# Mutating a nanobody against a DUF413 domain-containing protein

The target is a DUF413 domain-containing protein from Planctobacterium marinum.

Target sequence: MQLEQGFVVAEPFRDQLNFPYGFGKSGDFSINEARLLATLGARLSKLEQGIVEPQNQVEEAFVDMCISMREPTTIVERLWRKYLRLTTTRRFHTLHGCSRVHSKDTGPTELVEEL

Starting nanobody, numbered sequentially along the chain: EVQLLESGGGLVQAGDSLRLSCAASGRTSSIIGMGWFRQAPGKEREFVAAIRWIGGTTYYADSVKGRFTISRDNAKNTVYLQMNSLKPEDTAIYYCAALAWLRDGDEGGLISLIYWGQGTQVTVSS

The two are predicted to dock like this:
């Protein structure tokens, strides 16, 4: 079992609709962010959905962040929130172009450059 | 779209119990969890309790553990918050929230949406 930032490494993560040329070439992510997202996104998705159980305290903390909507405290937690905000904004914009409140309820933190 | 309808709020005395309900309607198949948040005047909204659809795991804020219980009725897409031993500091507007995941098409990414109810007032007097 291989870990990256405390998370179990699963299959590579891609998002052909929102990032057809990969995360690194989109302009939305740094090189390190793109690498982490491609490595961990599948695992993070499964953890948030409850398809897999957390295997350690880092993964348990991530699930807690998802459920309680607490502020992210790690690079991976911030990265996952950033990814979801970007994909939600694109889908919301495509549908109606209106400013519904649900996309703003991610906490007090606006999109910031995460390392 | 998911719509959330809260009920069960009101004015009670300290030490009393109250039960909140939240019914989800619309595209409920995408819901992966539901929960409750609250906001007291002049304070930020804070987490109270949540229940996961898969596995049924429950989560509680430390301030309510042992006093509040979240549960759900699978047949109705409804969650309940049983609030026992209420204190004046529990006074707040209680919001139901649902976390939903959507997969967009064959090659689309995942989208996480949070739906909020209108809120129901809970007032606990001394």
């Amino acid at each position: 079992m291989q870990l990256e930032q405390g998370f179990v490494v699963a299959e590579p993560f891609r998002d052909q609709l929102n990032f057809p040329y990969g995360f690194g070439k989109s302009g939305d992510f740094s090189i390190n962010e793109a690498r982490l997202l491609a490595t961990l996104g599948a695992r993070l998705s499964k953890l948030e959905q409850g398809i897999v159980e957390p295997q350690n305290q880092v993964e348990e903390a991530f699930v807690d962040m998802c459920i309680s909507m607490r502020e992210p405290t790690t690079i991976v937690e911030r990265l996952w929130r950033k990814y979801l905000r970007l994909t939600t904004t694109r889908r919301f914009h495509t549908l109606h172009g209106c400013s519904r409140v649900h996309s703003k309820d991610t906490g007090p933190t606006e999109l910031v450059e995460e390392l | 779209e998911v719509q959330l309808l809260e009920s069960g709020g009101g004015l009670v005395q300290a030490g009393d119990s109250l039960r909140l309900s939240c019914a989800a309607s619309g595209r409920t198949s995408s819901i992966i969890g539901m929960g409750w948040f609250r906001q007291a005047p002049g304070k930020e909204r804070e987490f109270v309790a949540a229940i996961r659809w898969i596995g049924g795991t429950t989560y509680y804020a430390d301030s309510v553990k042992g006093r509040f219980t979240i549960s759900r009725d699978n047949a109705k897409n409804t969650v309940y918050l049983q609030m026992n031993s209420l204190k004046p500091e529990d006074t707040a507007i209680y919001y139901c929230a649902a976390l939903a995941w959507l997969r967009d098409g064959d090659e689309g990414g995942l989208i996480s949406l949070i739906y909020w109810g209108q809120g129901t007032q809970v007032t606990v007097s001394s």

All structures and binding effects described here come from computation, not from measurement.

## 1. S112G

The CDR3 mutation S112G gives a poorer predicted binder than the starting nanobody. Glycine removes the serine hydroxyl and makes the backbone more flexible. Neither sequence has a reliably modelled position on the target, so contacts cannot explain the difference. The starting nanobody remains the template.

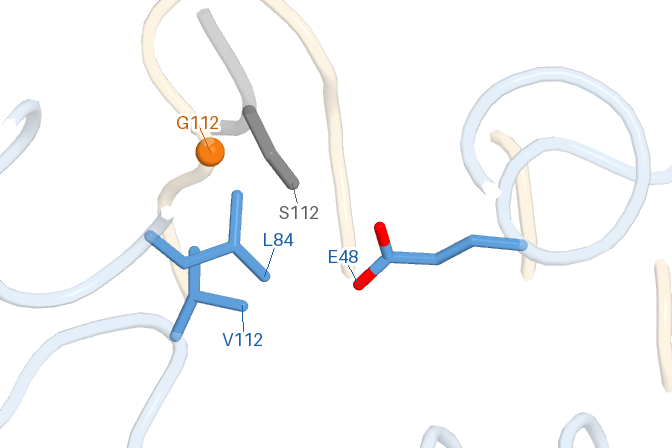
S112G near target E48, L84 and V112, with the old side chain in gray, the new one in orange and target residues in blue. Dashes in these pictures mark polar contacts in a single prediction; the text follows the consensus of the predictions, so the two can differ.

## 2. W101Y/R103W

With W101Y/R103W in CDR3, the variant is a poorer predicted binder. One mutation shrinks an aromatic side chain, and the other trades a positive charge for a bulky ring. Placement on the target is still uncertain, and the two effects cannot be separated. Neither mutation is kept.

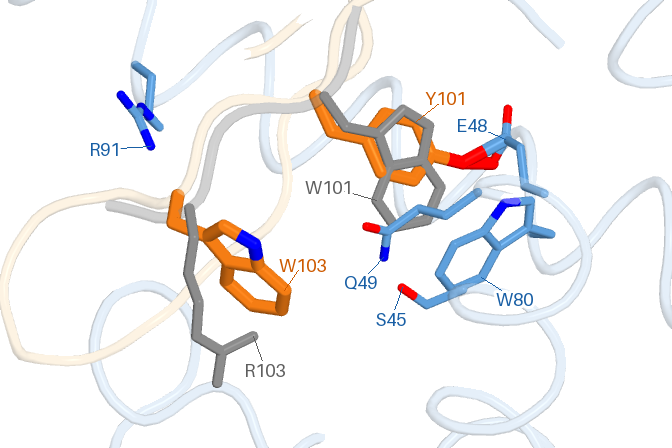
W101Y/R103W with target S45, E48, Q49, W80 and R91.

## 3. G55K

G55K, in CDR2, makes the nanobody a better predicted binder. The complex now has a credible modelled arrangement, in which the new lysine forms a salt bridge with target E53. Glycine has no side chain to offer this acidic loop residue, so the added charge plausibly helps locate CDR2. This variant becomes the template.

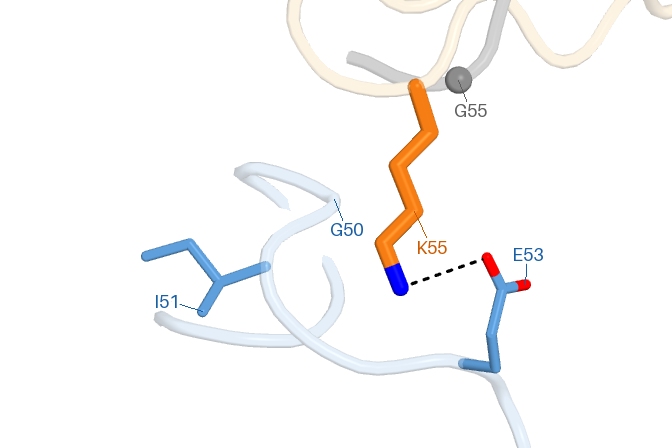
G55K with target G50, I51 and E53.

## 4. R52D

A much poorer predicted binder results from R52D in CDR2. In the template, R52 donates a hydrogen bond to the backbone of target L47 and lies against target G50 and I67. With aspartate, the nanobody has no dependable placement. The short acidic side chain probably lacks both the reach and the donor groups that arginine brings to this site. R52 stays.

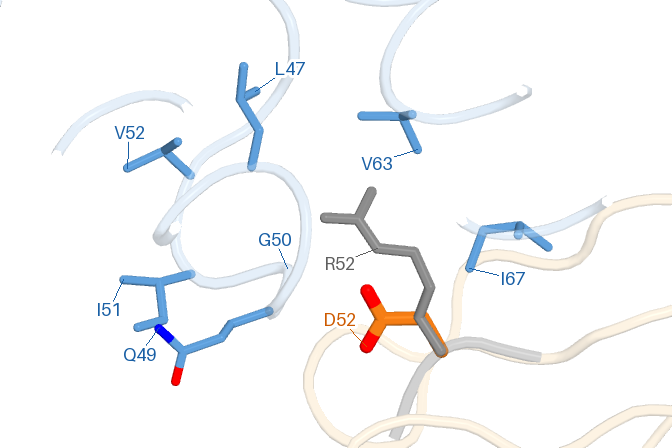
The R52D variant laid onto the template's pose, with target L47, Q49, G50, I51, V52, V63 and I67.

## 5. G108D

The CDR3 variant G108D is also a much poorer predicted binder. G108 only grazes target D15 and L17, yet replacing it leaves the complex unresolved. A side chain may crowd this close approach, or the loop may need a backbone shape that favors glycine. Repulsion from target D15 could add to the cost. The template keeps G108.

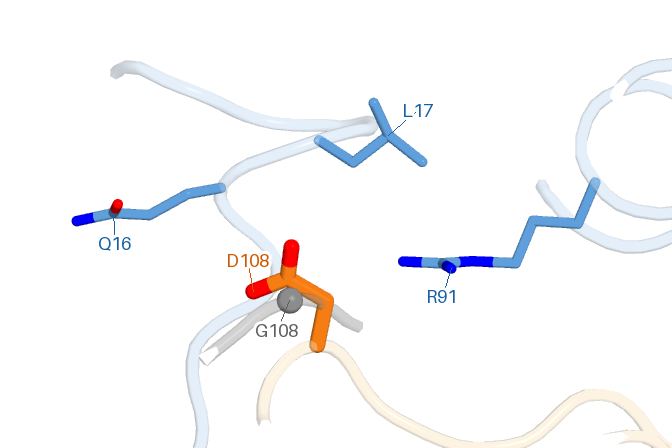
G108D with target Q16, L17 and R91.

## 6. S112T

S112T turns the template into a much poorer predicted binder. Serine at this CDR3 position rests against target L84, whereas the threonine variant has no well-defined place on the target. Threonine keeps the hydroxyl but adds a branching methyl group. Since glycine also fared poorly, the position seems to suit a small, unbranched side chain, and S112 is retained.

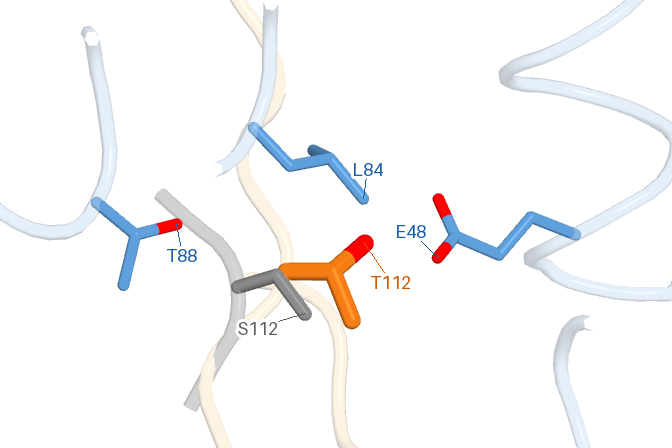
S112T with target E48, L84 and T88.

## 7. T57R/I111S

Combining T57R in CDR2 with I111S in CDR3 yields a much better predicted binder. T57 only brushed target E53. R57 lies along target G50 and E53, forming a hydrogen bond to the G50 backbone and a salt bridge with E53. In CDR3, S111 preserves the isoleucine's contact with target T88 and R91, and adds hydrogen bonds to R91 and to the backbone of target T87.

Elsewhere, nanobody W101 meets target L84, and the backbone of nanobody L110 bonds to target Y83. Nanobody R52 loses its bond to target L47. Both new side chains appear to suit their polar surroundings, but this variant alone cannot apportion the gain. Both enter the template.

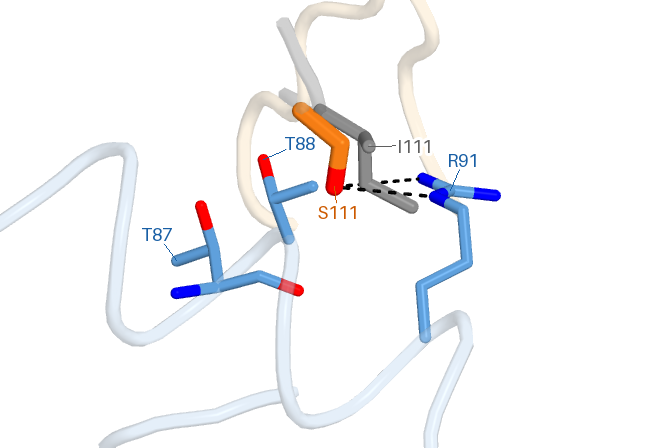
I111S with target T87, T88 and R91.

## 8. I32V

Shortening a CDR1 side chain with I32V produces a poorer predicted binder. Valine still touches target Q49, as isoleucine did, but the nanobody shifts. Its R52 regains the backbone bond to target L47, while its L110 leaves target W80 and its S112 loses a backbone hydrogen bond to target T88. Isoleucine's extra carbon may help hold an orientation that suits CDR3. The template keeps I32.

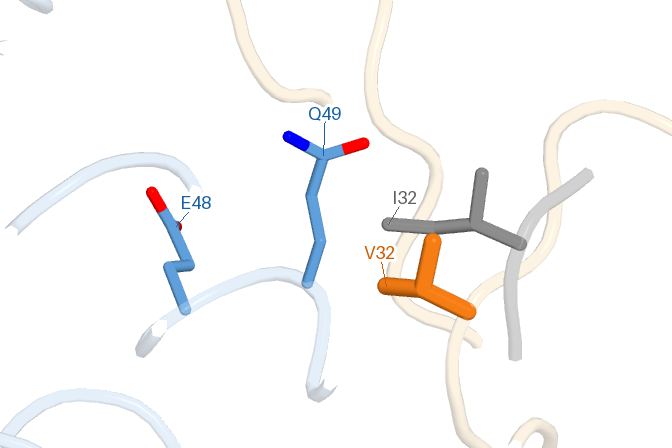
I32V with target E48 and Q49.

## 9. G108F/S111T

The CDR3 double mutant G108F/S111T is a much poorer predicted binder. In the template, G108 skims target D15 and L17, and S111 engages target T87, T88 and R91. The variant cannot be placed with any certainty. Crowding by phenylalanine would agree with the G108D result, but threonine's branch could also disturb the hydrogen bonds at position 111. Either or both may be responsible, and neither is carried forward.

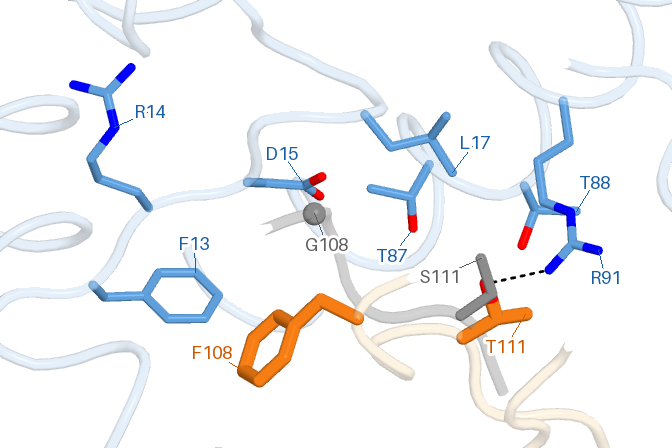
G108F/S111T with target F13, R14, D15, L17, T87, T88 and R91.

## 10. S111A

On its own, S111A makes a poorer predicted binder. Removing this CDR3 hydroxyl eliminates the hydrogen bonds to target T87 and R91 and the contact with target T88, leaving only a glancing touch on R91. Nanobody W101 also parts from target L84. Small size alone therefore seems insufficient, and the hydroxyl likely contributes. S111 stays.

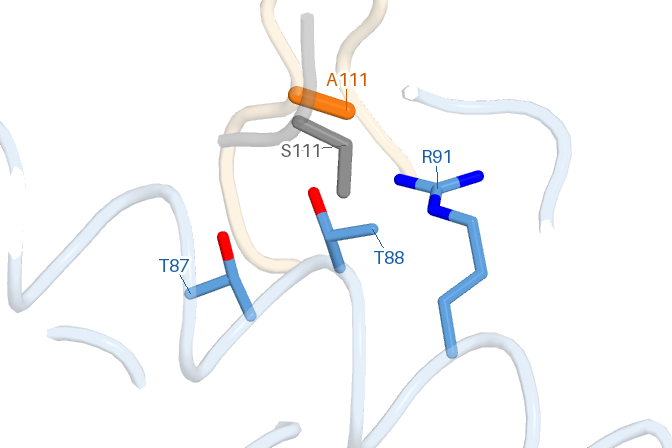
S111A with target T87, T88 and R91.

## 11. R57T

Reverting the CDR2 arginine with R57T leaves a much poorer predicted binder. The bonds to target G50 and E53 disappear, and threonine makes no lasting contact. The nanobody moves, so that its I54 leaves target I51 and its L110 loses both target W80 and the bond to target Y83.

Nanobody I32 gains contact with target E48, and nanobody R52 bonds to the target L47 backbone again, but these evidently do not compensate. Because S111 is still present, this variant shows that R57 makes a large predicted contribution of its own. The arginine is retained.

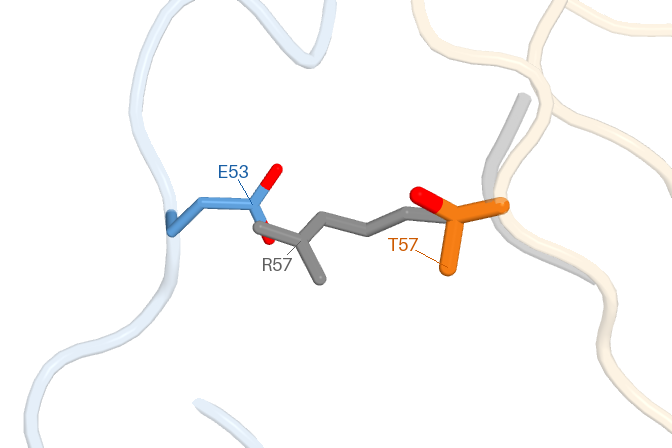
R57T beside target E53, with the old binder laid onto the new pose.

## 12. A50R/L99M

Pairing A50R in CDR2 with L99M in CDR3 gives a much poorer predicted binder. The template's A50 lightly touches target I67, and its L99 lightly touches target E48. No convincing arrangement emerges for the variant. A long, charged arginine may fit badly beside the hydrophobic I67, although an effect of the methionine cannot be excluded. The template is unchanged.

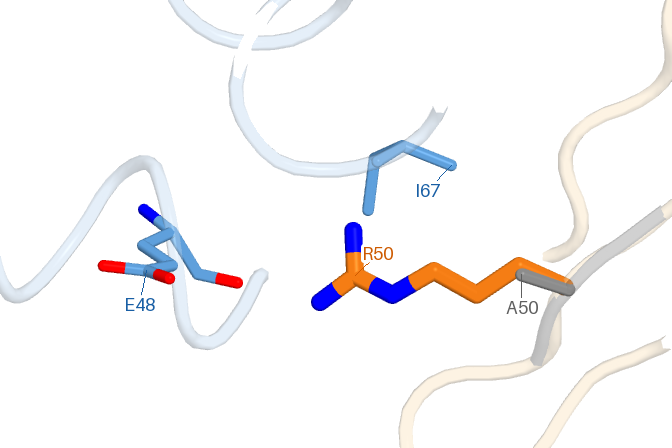
A50R, from the variant laid onto the template's pose, with target E48 and I67.

## 13. R57S

With R57S, the nanobody is a much poorer predicted binder. Like threonine, serine at this CDR2 position holds no persistent contact, and the links to target G50 and E53 are gone. As the nanobody shifts, its I54 and L110 leave target I51 and W80 respectively, and its E107 loses a backbone bond with target Q16.

The bond from nanobody R52 to target L47 returns, as in other shifted, poorer variants, so it seems a weak guide to quality. Position 57 appears to need length and positive charge that a short hydroxyl side chain cannot supply. R57 stays.

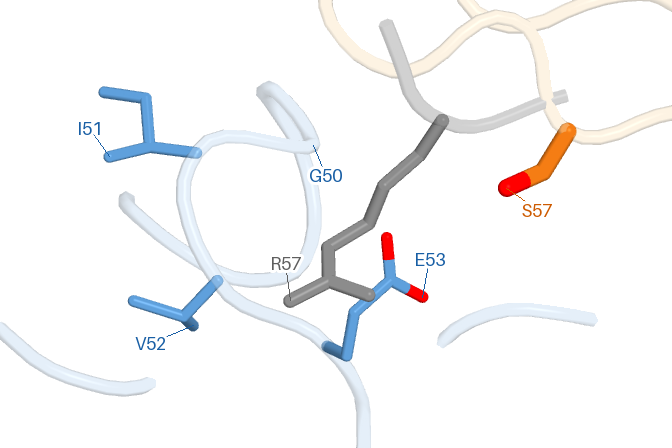
R57S with target G50, I51, V52 and E53.

## 14. L102F

The CDR3 mutation L102F creates a much better predicted binder. Phenylalanine sits against the same target residues as leucine, R91 and F92. Its flat ring may fit them better, since it can stack with both an arginine and another aromatic ring.

Other CDR3 contacts change too. Nanobody G108 gains a backbone-to-backbone hydrogen bond with target R14, and nanobody L113 reaches target E110 and L111. Meanwhile, nanobody E107 gives up its backbone bond with target Q16, and nanobody L110 leaves target W80. Some of the gain may come from this resettling of the loop. F102 joins the template.

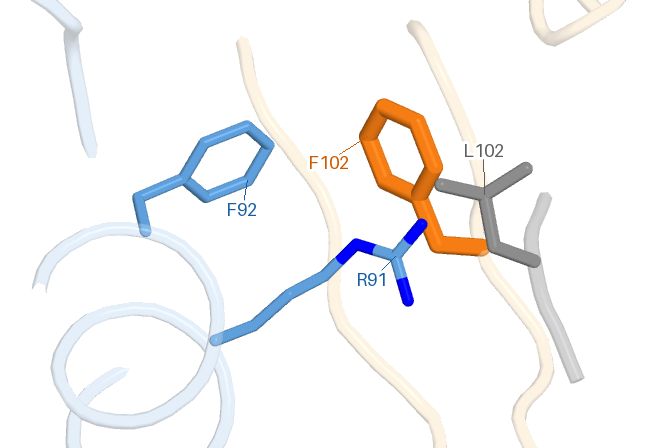
L102F with target R91 and F92.

## 15. R52N/R57T

Replacing both CDR2 arginines through R52N/R57T results in a much poorer predicted binder. In the current template, R52 bonds to the backbone of target E48, and R57 holds target G50 and E53. Without them, the nanobody's position is indeterminate. R57T was already costly alone, so the effect of asparagine is unknown, though the result is consistent with R52D. Both arginines are kept.

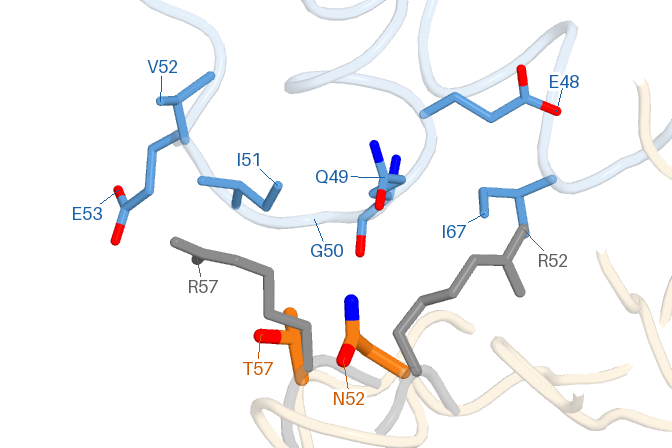
The R52N/R57T variant laid onto the template's pose, with target E48, Q49, G50, I51, V52, E53 and I67.

## 16. S30D

S30D, in CDR1, is about as good a predicted binder as the template. Neither serine nor aspartate makes sustained contact with the target, which probably explains why the added charge matters little. Nanobody W101 picks up contact with target W80 without an evident benefit. The mutation is not adopted.

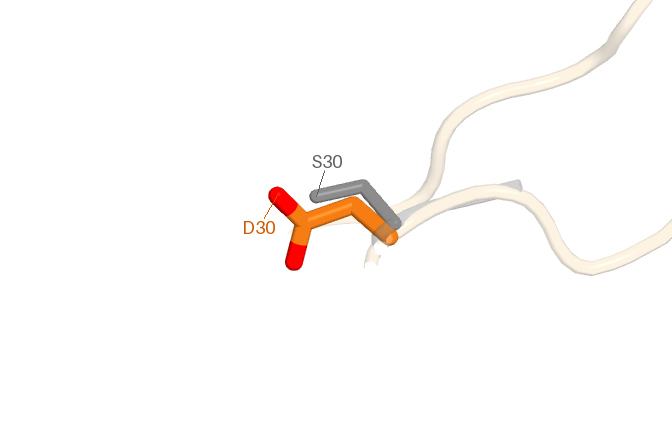
S30D, with no target residue close enough to be drawn.

## The final design and what the target favors

The best design is variant 14, which carries G55K/T57R/L102F/I111S. It is a much better predicted binder than the starting nanobody, and its interface is modelled with confidence.

Final sequence: EVQLLESGGGLVQAGDSLRLSCAASGRTSSIIGMGWFRQAPGKEREFVAAIRWIKGRTYYADSVKGRFTISRDNAKNTVYLQMNSLKPEDTAIYYCAALAWFRDGDEGGLSSLIYWGQGTQVTVSS

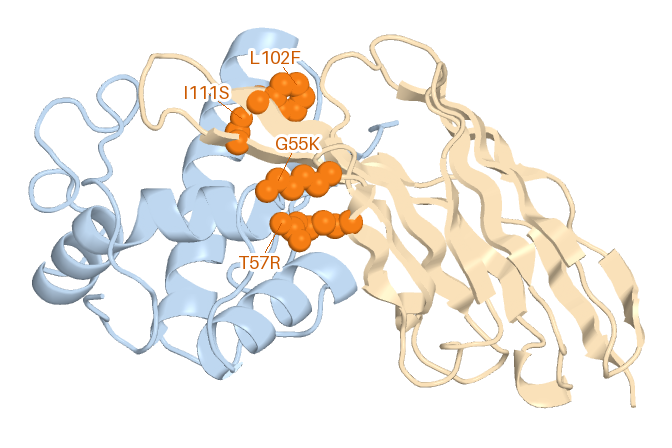
The whole final complex, with the target in pale blue, the binder in pale orange and side chains that differ from the start as orange spheres.

In CDR2, the predictions favor long, positively charged side chains facing target residues 48 to 53. R57 has the clearest support, pairing with target E53 and the G50 backbone, while R52 bonds to the target E48 backbone. K55 helped when introduced, although its salt bridge is not among the final contacts. Nearby, nanobody I54 covers target I51, and nanobody I32 and W101 meet target Q49.

In CDR3, the predictions favor an aromatic ring at 102 against target R91 and F92, with nanobody D104 forming a salt bridge to R91. Serine is preferred at 111 and 112, beside target T87 and T88, although the final model shows S111 in contact without its earlier hydrogen bonds. Glycine is preferred at 108, where the backbone pairs with target R14.

Nonpolar and aromatic residues complete the modelled interface, though none of the following was varied. Nanobody F37, F47 and Y59 cover target V63, I67, S68 and M69. Nanobody L110 meets target F13, and nanobody L113, I114 and W116 line target residues 108 to 111.

The predictions argue against short side chains at 57, an acid at 52 or 108, glycine or threonine at 112, alanine at 111 and valine at 32. Even a single carbon added or removed, or a change at a residue that scarcely meets the target, can lower predicted binding.